# Mutational analysis of a minibinder against a DUF2141 domain-containing protein

A leucine projecting from a target loop, surrounded in the starting model by aromatic side chains of the binder, was the most distinctive residue of the site. The target was a DUF2141 domain-containing protein from Verrucomicrobiota, and the binder was a helical minibinder of 67 residues. All structures and outcomes were computed predictions, and none was tested experimentally.

Target sequence: MKRFALLFALFPLISQAADLTITVTGIRNDNGKIAALAFTQDQGFPDRVNQAFAQAQVNAQKGTVTLTIKNVPAGKVALTVLHDEDGDGKLRKNLLGIPQEGVGMTGKPLGNRAPKFQEAVIEIKDDEKKTIALKYW

Starting binder sequence: DPYLDLSNYSFRELMELLGMTFEEAFREILRRKGISFDSEEGQREYRETRREYERNPEYPEFDDFLQ

The predicted pose of the binder on its target:
Amino acid sequence: MKRFALLFALFPLISQAADLTITVTGIRNDNGKIAALAFTQDQGFPDRVNQAFAQAQVNAQKGTVTLTIKNVPAGKVALTVLHDEDGDGKLRKNLLGIPQEGVGMTGKPLGNRAPKFQEAVIEIKDDEKKTIALKYW
Amino acid sequence: DPYLDLSNYSFRELMELLGMTFEEAFREILRRKGISFDSEEGQREYRETRREYERNPEYPEFDDFLQ
């Protein structure tokens, strides 16, 4: 009686990840840092750096900076950008929760209410370039 | 209405849906945060927020929603 070796396919199933190059525009001054955040779920969206799936930061420059978030999963992702002018890893807000520093996101434009995760979601297929303008209130 | 549970309304909803003035709605926000309107902190926050609101007719509302 002969035994057949099970031949496994040599084509691995690869979970695709992407590097996202973000050009952040409309930066009002050189203070602090620009943070770009990638969220795969609504927890921590839009501004909790420690609950983002991935993040990148650079020193702020008035006008425009570019930064790259590495290894973002393909699929549905929400991107936000923050001008952390104090460099403390937090977006300063007043008692109404209104940001006192610049914010931007992908998807639907920022409006008069707190953004919802689903409003910022985009589909990521591979490495991409995005331009996100900051809004200050 | 003294029995209305205000805690489920955003700052904007307090004004637009319930007809509260800016000051009345802001007093409710201070109450939620345990800050006296007549305190130095309460008066400072009120004046600063009122000034920003008057500058921006599309004044936004972030993280003010309650469940």

That leucine, target L96, and its neighbour L95 met the binder's helices, while the binder's C-terminal loop lay across target I98, P99, N112 to P115 and W137. Every mutation was made in the binder, and each mutant was built on and compared with the working design, the best sequence up to that point.

(1) Y59->R replaced a loop tyrosine that hydrogen-bonded to target N94 and rested against L96 and I98. Relative to the working design, it was predicted to give a poorer binder and was dropped. The mutant could not be placed reliably on the target. A flexible, charged side chain was probably a poor substitute for a ring beside these aliphatic residues.

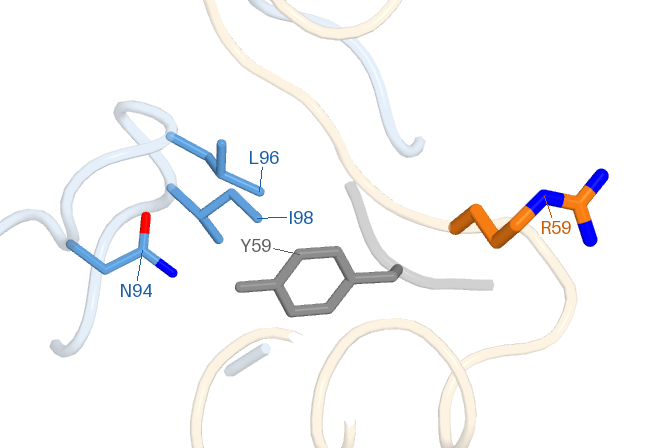
Y59->R near target N94, L96 and I98, with the old side chain in gray, the new one in orange and target residues in blue. The close-ups each come from a single predicted structure, whose polar contacts are dashed; the text counts only contacts that most of the models share.

(2) I29->Q/E61->F altered a helix 2 contact with target L95 and L96, and a loop residue whose backbone hydrogen-bonded to that of target N112. The mutant was classed as affinity-lowering in the prediction and set aside. No dependable complex emerged. Because the bond at position 61 needed no particular side chain, a polar amide beside the leucines was a plausible cause, although the mutations were not separated.

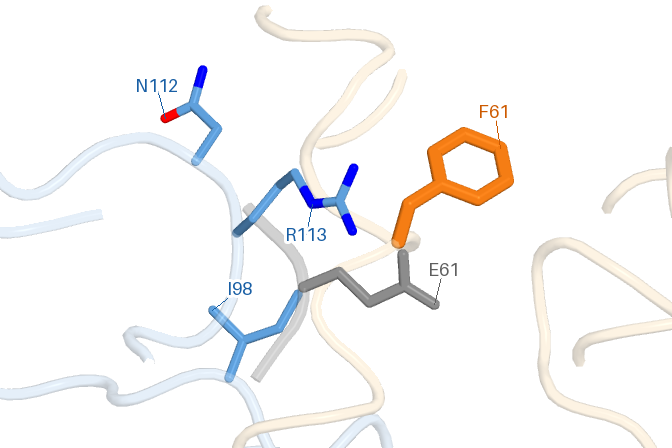
E61->F with target I98, N112 and R113.

(3) L30->F/E45->Q changed a helix 2 leucine that only grazed target L95 and a helix 3 glutamate that lay against it. This mutant was expected to bind less avidly than the working design and was not kept. Its binding mode was uncertain, so the added bulk and the lost charge both remained possible causes.

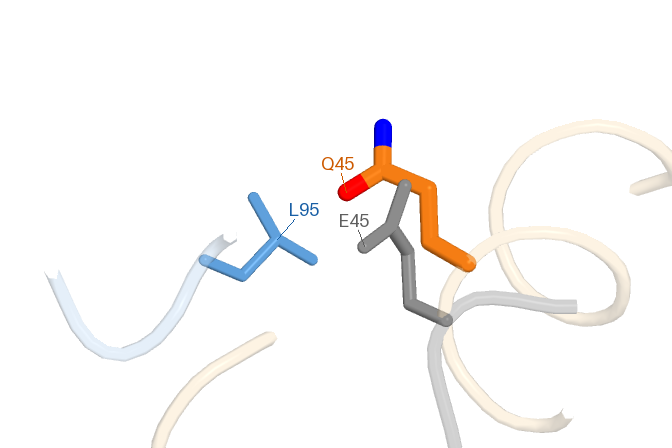
E45->Q beside target L95.

(4) Y59->F removed the hydroxyl from the tyrosine that contacted target N94, L96 and I98. The result was a comparable predicted hit, and the working design kept its tyrosine. F59 still lay against L96 and I98 but made no hydrogen bond to N94. Taken with mutant 1, this suggested that the ring's nonpolar contact mattered more than the polar bond.

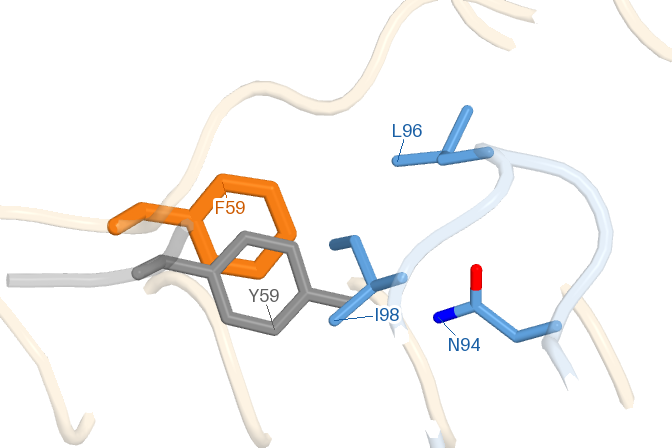
Y59->F with target N94, L96 and I98.

(5) R12->N/D63->F replaced a helix 1 arginine close to the similarly charged target R113, and a loop aspartate in marginal contact with target L96 and G97. Where these mutations were made, predicted affinity slipped, and both were discarded. No trustworthy arrangement was obtained. Any relief of charge repulsion was apparently outweighed by other effects of the pair.

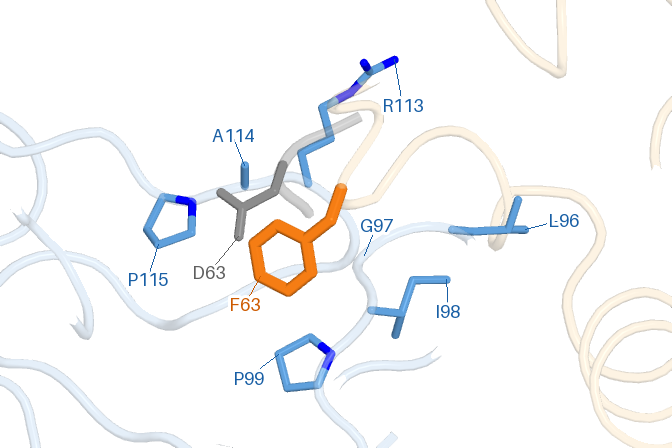
D63->F with target L96 to P99 and R113 to P115.

(6) E13->V/D64->H removed acidic residues from helix 1 and the C-terminal loop, neither in consistent contact with the target. The pair was predicted to leave the binder poorer than the working design and was rejected. The interface was unresolved, and the earlier contacts did not explain the loss.

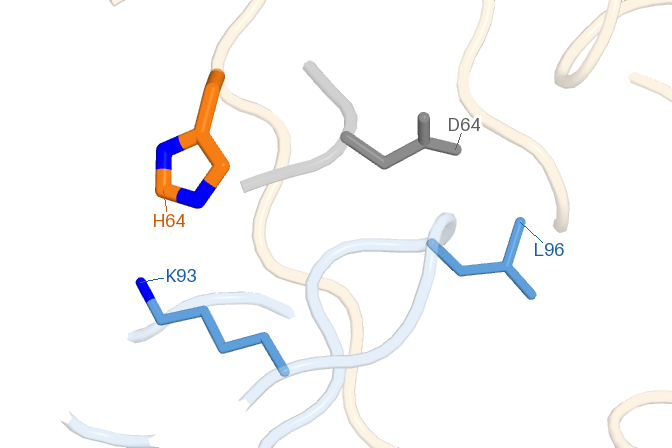
D64->H overlaid on the working design's pose, with target K93 and L96.

(7) S10->Q/P60->W changed a loop serine without a stable target contact and the proline that lay on target I98, N112 and W137. The prediction marked the mutant as affinity-lowering, and it was dropped. Its position on the target was ill defined. Proline restricts backbone rotation, so its loss may have loosened the loop, although an effect of Q10 could not be excluded.

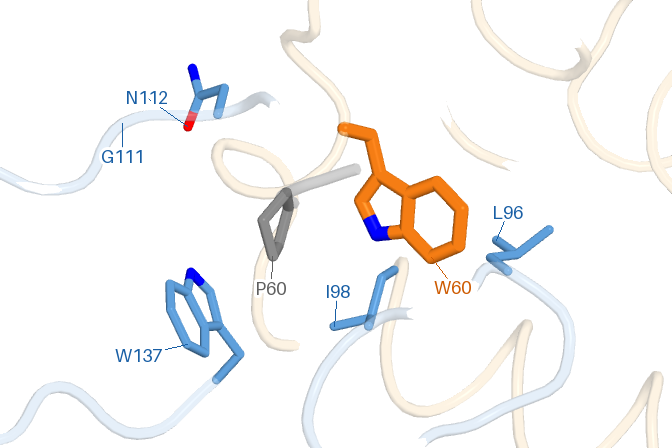
P60->W superposed on the earlier pose, near target I98, N112 and W137.

(8) F62->L shrank a loop residue nestled among target G97, I98, P99, R113, A114, P115 and W137. The mutant was expected to bind less avidly than the working design, so F62 stayed. No reliable complex was found. Leucine preserved hydrophobicity, which implied that this surface called for the size or flat face of a ring, a good partner for proline and tryptophan.

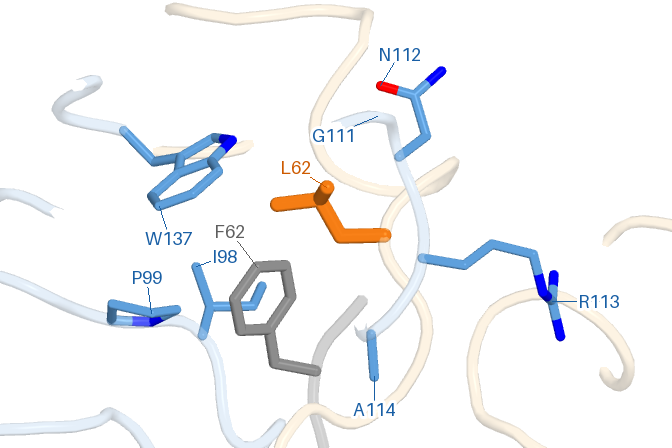
F62->L overlaid on the earlier pose, with target I98, P99, R113, A114 and W137.

(9) P60->E/F62->Y altered neighbouring loop residues that both touched target I98 and W137. This binder was a weaker predicted hit than the working design and was not retained. Its contacts could not be assigned with confidence. A carboxylate and a hydroxyl may have been costly to bury on a largely nonpolar patch, and the proline's rigidity was also lost.

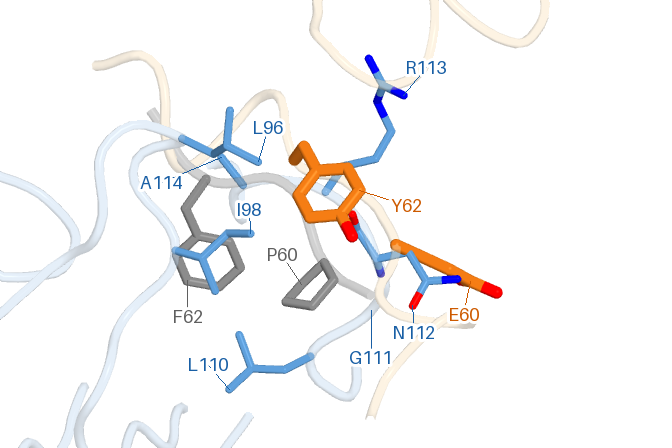
P60->E/F62->Y superposed on the earlier pose, with target L96, I98 and L110 to A114.

(10) F26->A/F62->V/D64->I trimmed the helix 2 ring on target L96 and the loop ring near target P99 and W137, and replaced an aspartate with no persistent contact. With these mutations, computed affinity fell, and the working design stood. The binder had no well-defined placement. Lost aromatic surface was a likely cause, consistent with mutant 8.

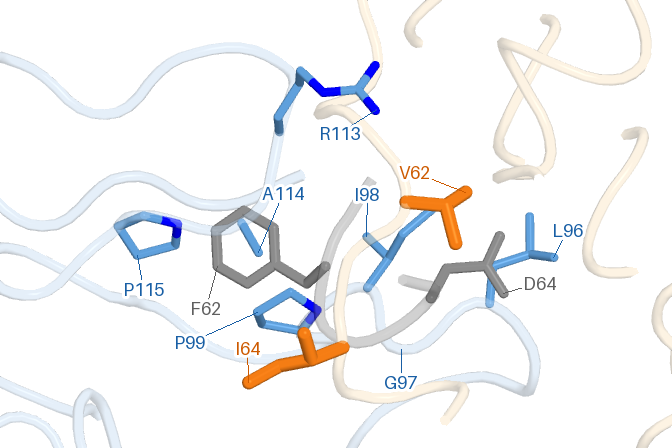
F62->V/D64->I overlaid on the earlier pose, with target L96 to P99 and R113 to P115.

(11) F26->H/E45->Q changed helical residues that touched target L96 and L95, respectively. Against the working design, the pair was predicted to yield a poorer binder and was discarded. The bound geometry remained uncertain. A polar imidazole may have suited leucine less well than a phenyl ring did, but E45->Q, also present in mutant 3, could have contributed.

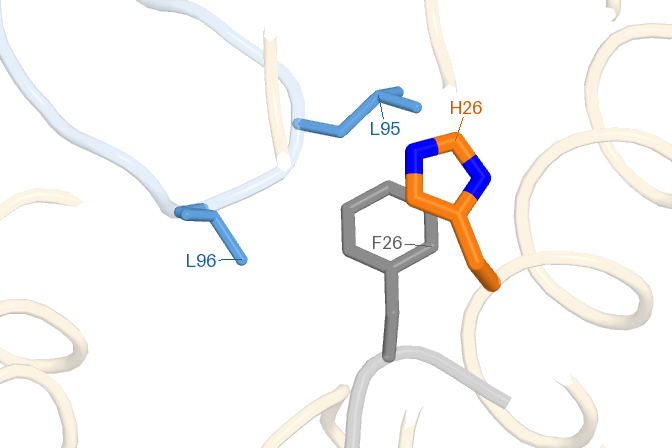
F26->H beside target L95 and L96.

(12) K33->R/D64->R placed arginines at a helix 2 position that leaned on target L95 and a loop position without a regular target partner. The mutant was designated affinity-lowering by the computation and set aside. No credible interface was modelled. Added positive charge may have been unfavourable near a site bearing target K93 and R113, although no contact demonstrated this.

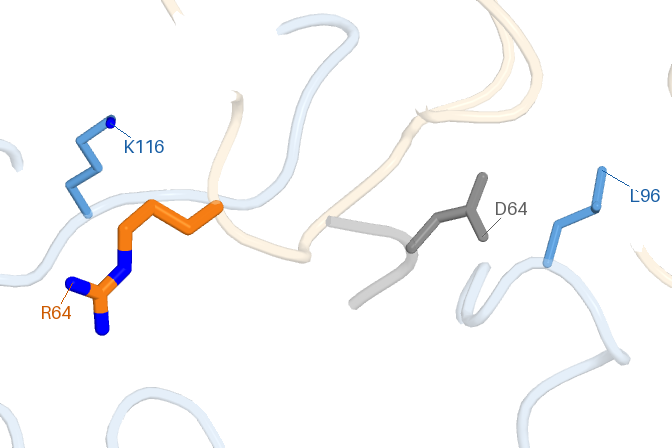
D64->R superposed on the earlier pose, with target L96 and K116.

(13) F26->W enlarged the helix 2 ring that met target L96. The mutant was expected to bind less avidly than the working design and was dropped. It could not be positioned reliably. Aromatic character alone was evidently insufficient, and the indole may have been too large. Mutants 10 and 11 were also compatible with a need for a nonpolar ring of phenylalanine's size.

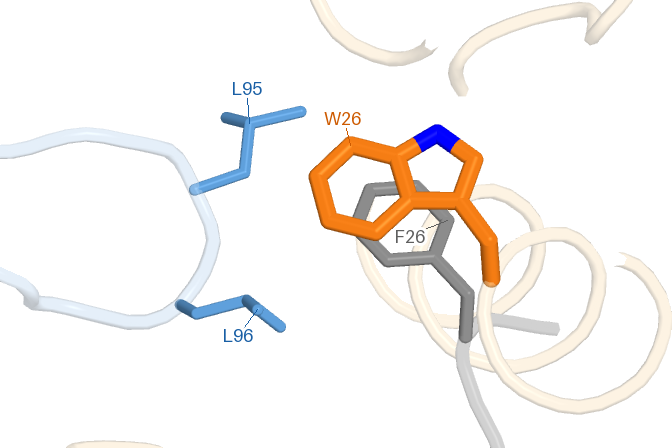
F26->W beside target L95 and L96.

(14) I29->K/T49->Y/P60->F changed a helix 2 contact with target L95 and L96, a helix 3 contact with L96, and the proline on target I98, N112 and W137. The outcome was a weaker predicted hit, and none of the mutations was kept. The complex was poorly defined. A charge beside the leucines, crowding at position 49 and a more flexible loop were all possible explanations.

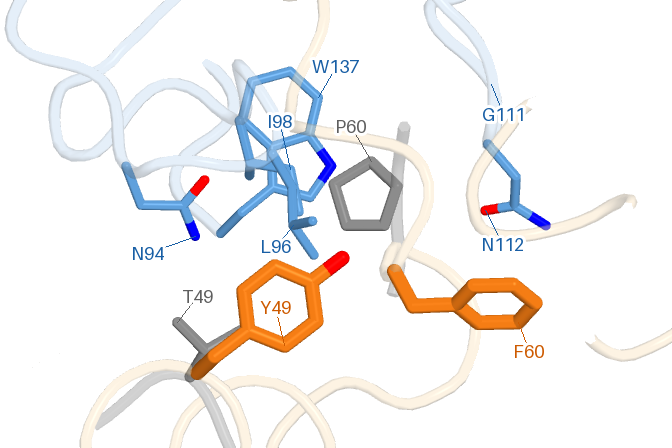
T49->Y/P60->F overlaid on the earlier pose, with target N94, L96, I98, N112 and W137.

(15) T49->S/F65->D removed a methyl group from the threonine against target L96 and replaced a loop phenylalanine that touched target A114. Where these mutations were made, predicted affinity climbed, and the mutant became the working design. The binder shifted on the target, with S49 still against L96 and D65 just brushing target R48. Binder F22 gained contact with L96, and binder R12 met target N112 and hydrogen-bonded to its backbone. Binder I29, I35 and Y59 lost their interactions with target L96, L95 and N94, respectively. An acid may have suited the basic surroundings, or the smaller serine may have allowed the binder to resettle, but neither effect was isolated.

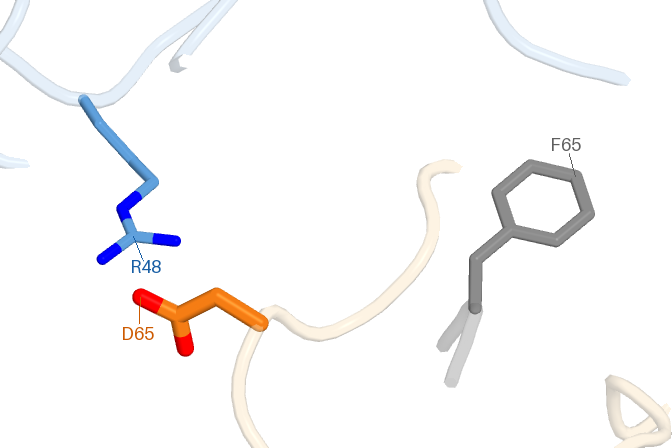
F65->D near target R48, with the previous binder overlaid on the new pose.

(16) P60->F/E61->F/D65->L put large hydrophobic side chains along the loop. In the working design, P60 lay on target R113 and W137, E61 touched R113 and made backbone hydrogen bonds with target N112 and A114, and D65 skimmed target R48. The mutations were predicted to leave a far poorer binder and were rejected. No dependable pose remained. Losing the proline may have disturbed the backbone pairing, while removing the acids probably reduced complementarity to the nearby arginines.

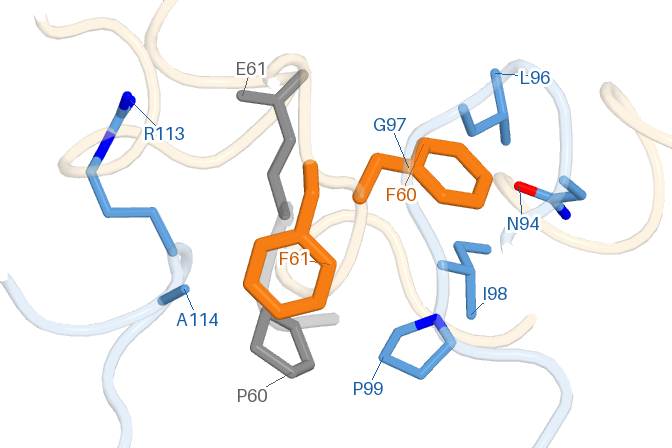
P60->F/E61->F superposed on the earlier pose, with target L96 to P99, R113 and A114.

(17) F11->M/L18->F/K33->H changed a helix 1 ring on target L96, a helix 1 leucine with no sustained target contact, and the helix 2 lysine on target L95. The mutant was classed as affinity-enhancing in the prediction and became the working design. M11 and H33 kept their leucine contacts, and F18 still had no regular target partner. Binder P60 gained contact with target I98 and N112, and binder F62 with target P115. Binder R12 lost its interactions with N112, and binder Y59 lost a hydrogen bond to the L96 backbone. Repacking of the helices may have seated the loop more closely, though no single mutation could be credited.

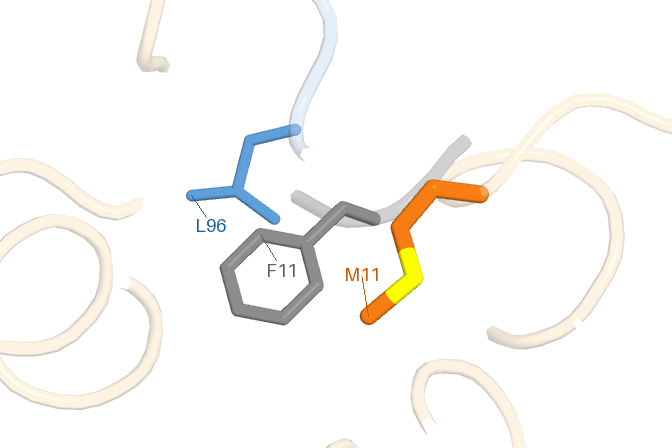
F11->M beside target L96.

(18) D5->E lengthened an acidic residue in the N-terminal loop that made no consistent target contact. The mutant was expected to bind more avidly than the working design and was carried forward. E5 also stayed clear of the target, so the contacts offered no explanation.

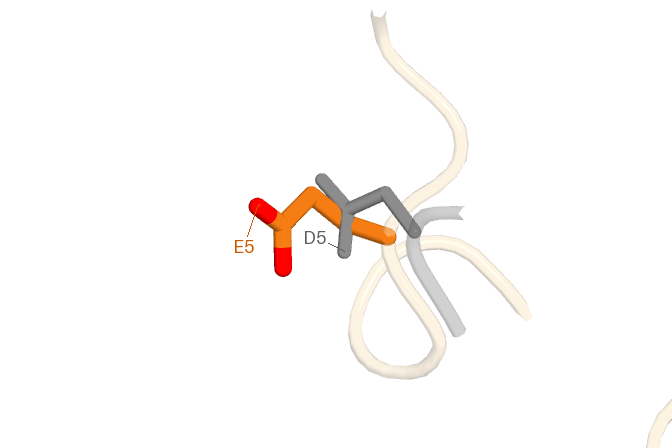
D5->E, with no target residue near enough to be drawn.

Mutant 18 was the best design overall. It carried D5->E/F11->M/L18->F/K33->H/T49->S/F65->D and was predicted to bind far better than the starting design, through a confidently modelled interface.

Final binder sequence: DPYLELSNYSMRELMELFGMTFEEAFREILRRHGISFDSEEGQREYRESRREYERNPEYPEFDDDLQ

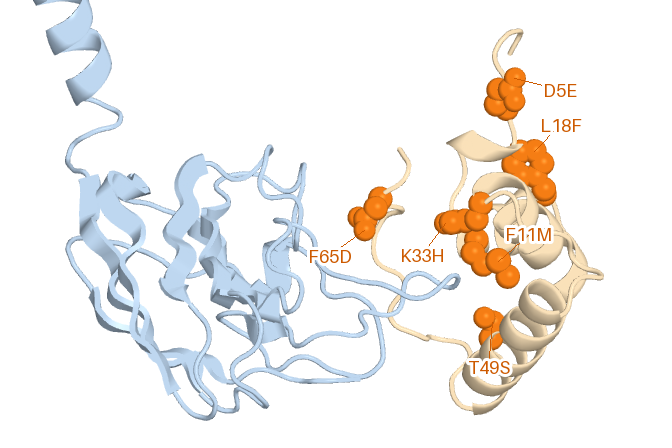
The final complex, with the target in pale blue, the binder in pale orange and side chains that differ from the start as orange spheres.

The predictions favoured a largely nonpolar cradle for target L95 and L96. Binder M11, F22, F26, S49 and Y59 surrounded L96, while F26, I29, H33 and E45 met L95. Phenylalanine was preferred at position 26, and position 59 called for an aromatic ring, with the hydroxyl dispensable. A small residue at position 49 was favoured, although it was tested only in combination.

The binder's C-terminal loop carried most of the remaining interface, with proline preferred at position 60 and phenylalanine at 62. In the final model, both lay on target P99 and W137, and F62 also reached target P46, L91, K93, V103, A114 and P115 and paired its backbone with G97. An acidic stretch followed, in which binder D63 and D64 formed backbone hydrogen bonds to target K93 and R48, respectively, and D65 formed a salt bridge with K93 despite lying near the acidic target D47.

Single mutations argued against arginine at binder position 59, tryptophan at 26 and leucine at 62. Less directly, the combined mutants disfavoured replacing P60 or D64, neutralising E45, or placing polar residues at 26 and 29. Positions away from the interface also affected predicted binding, in ways that contacts alone did not reveal.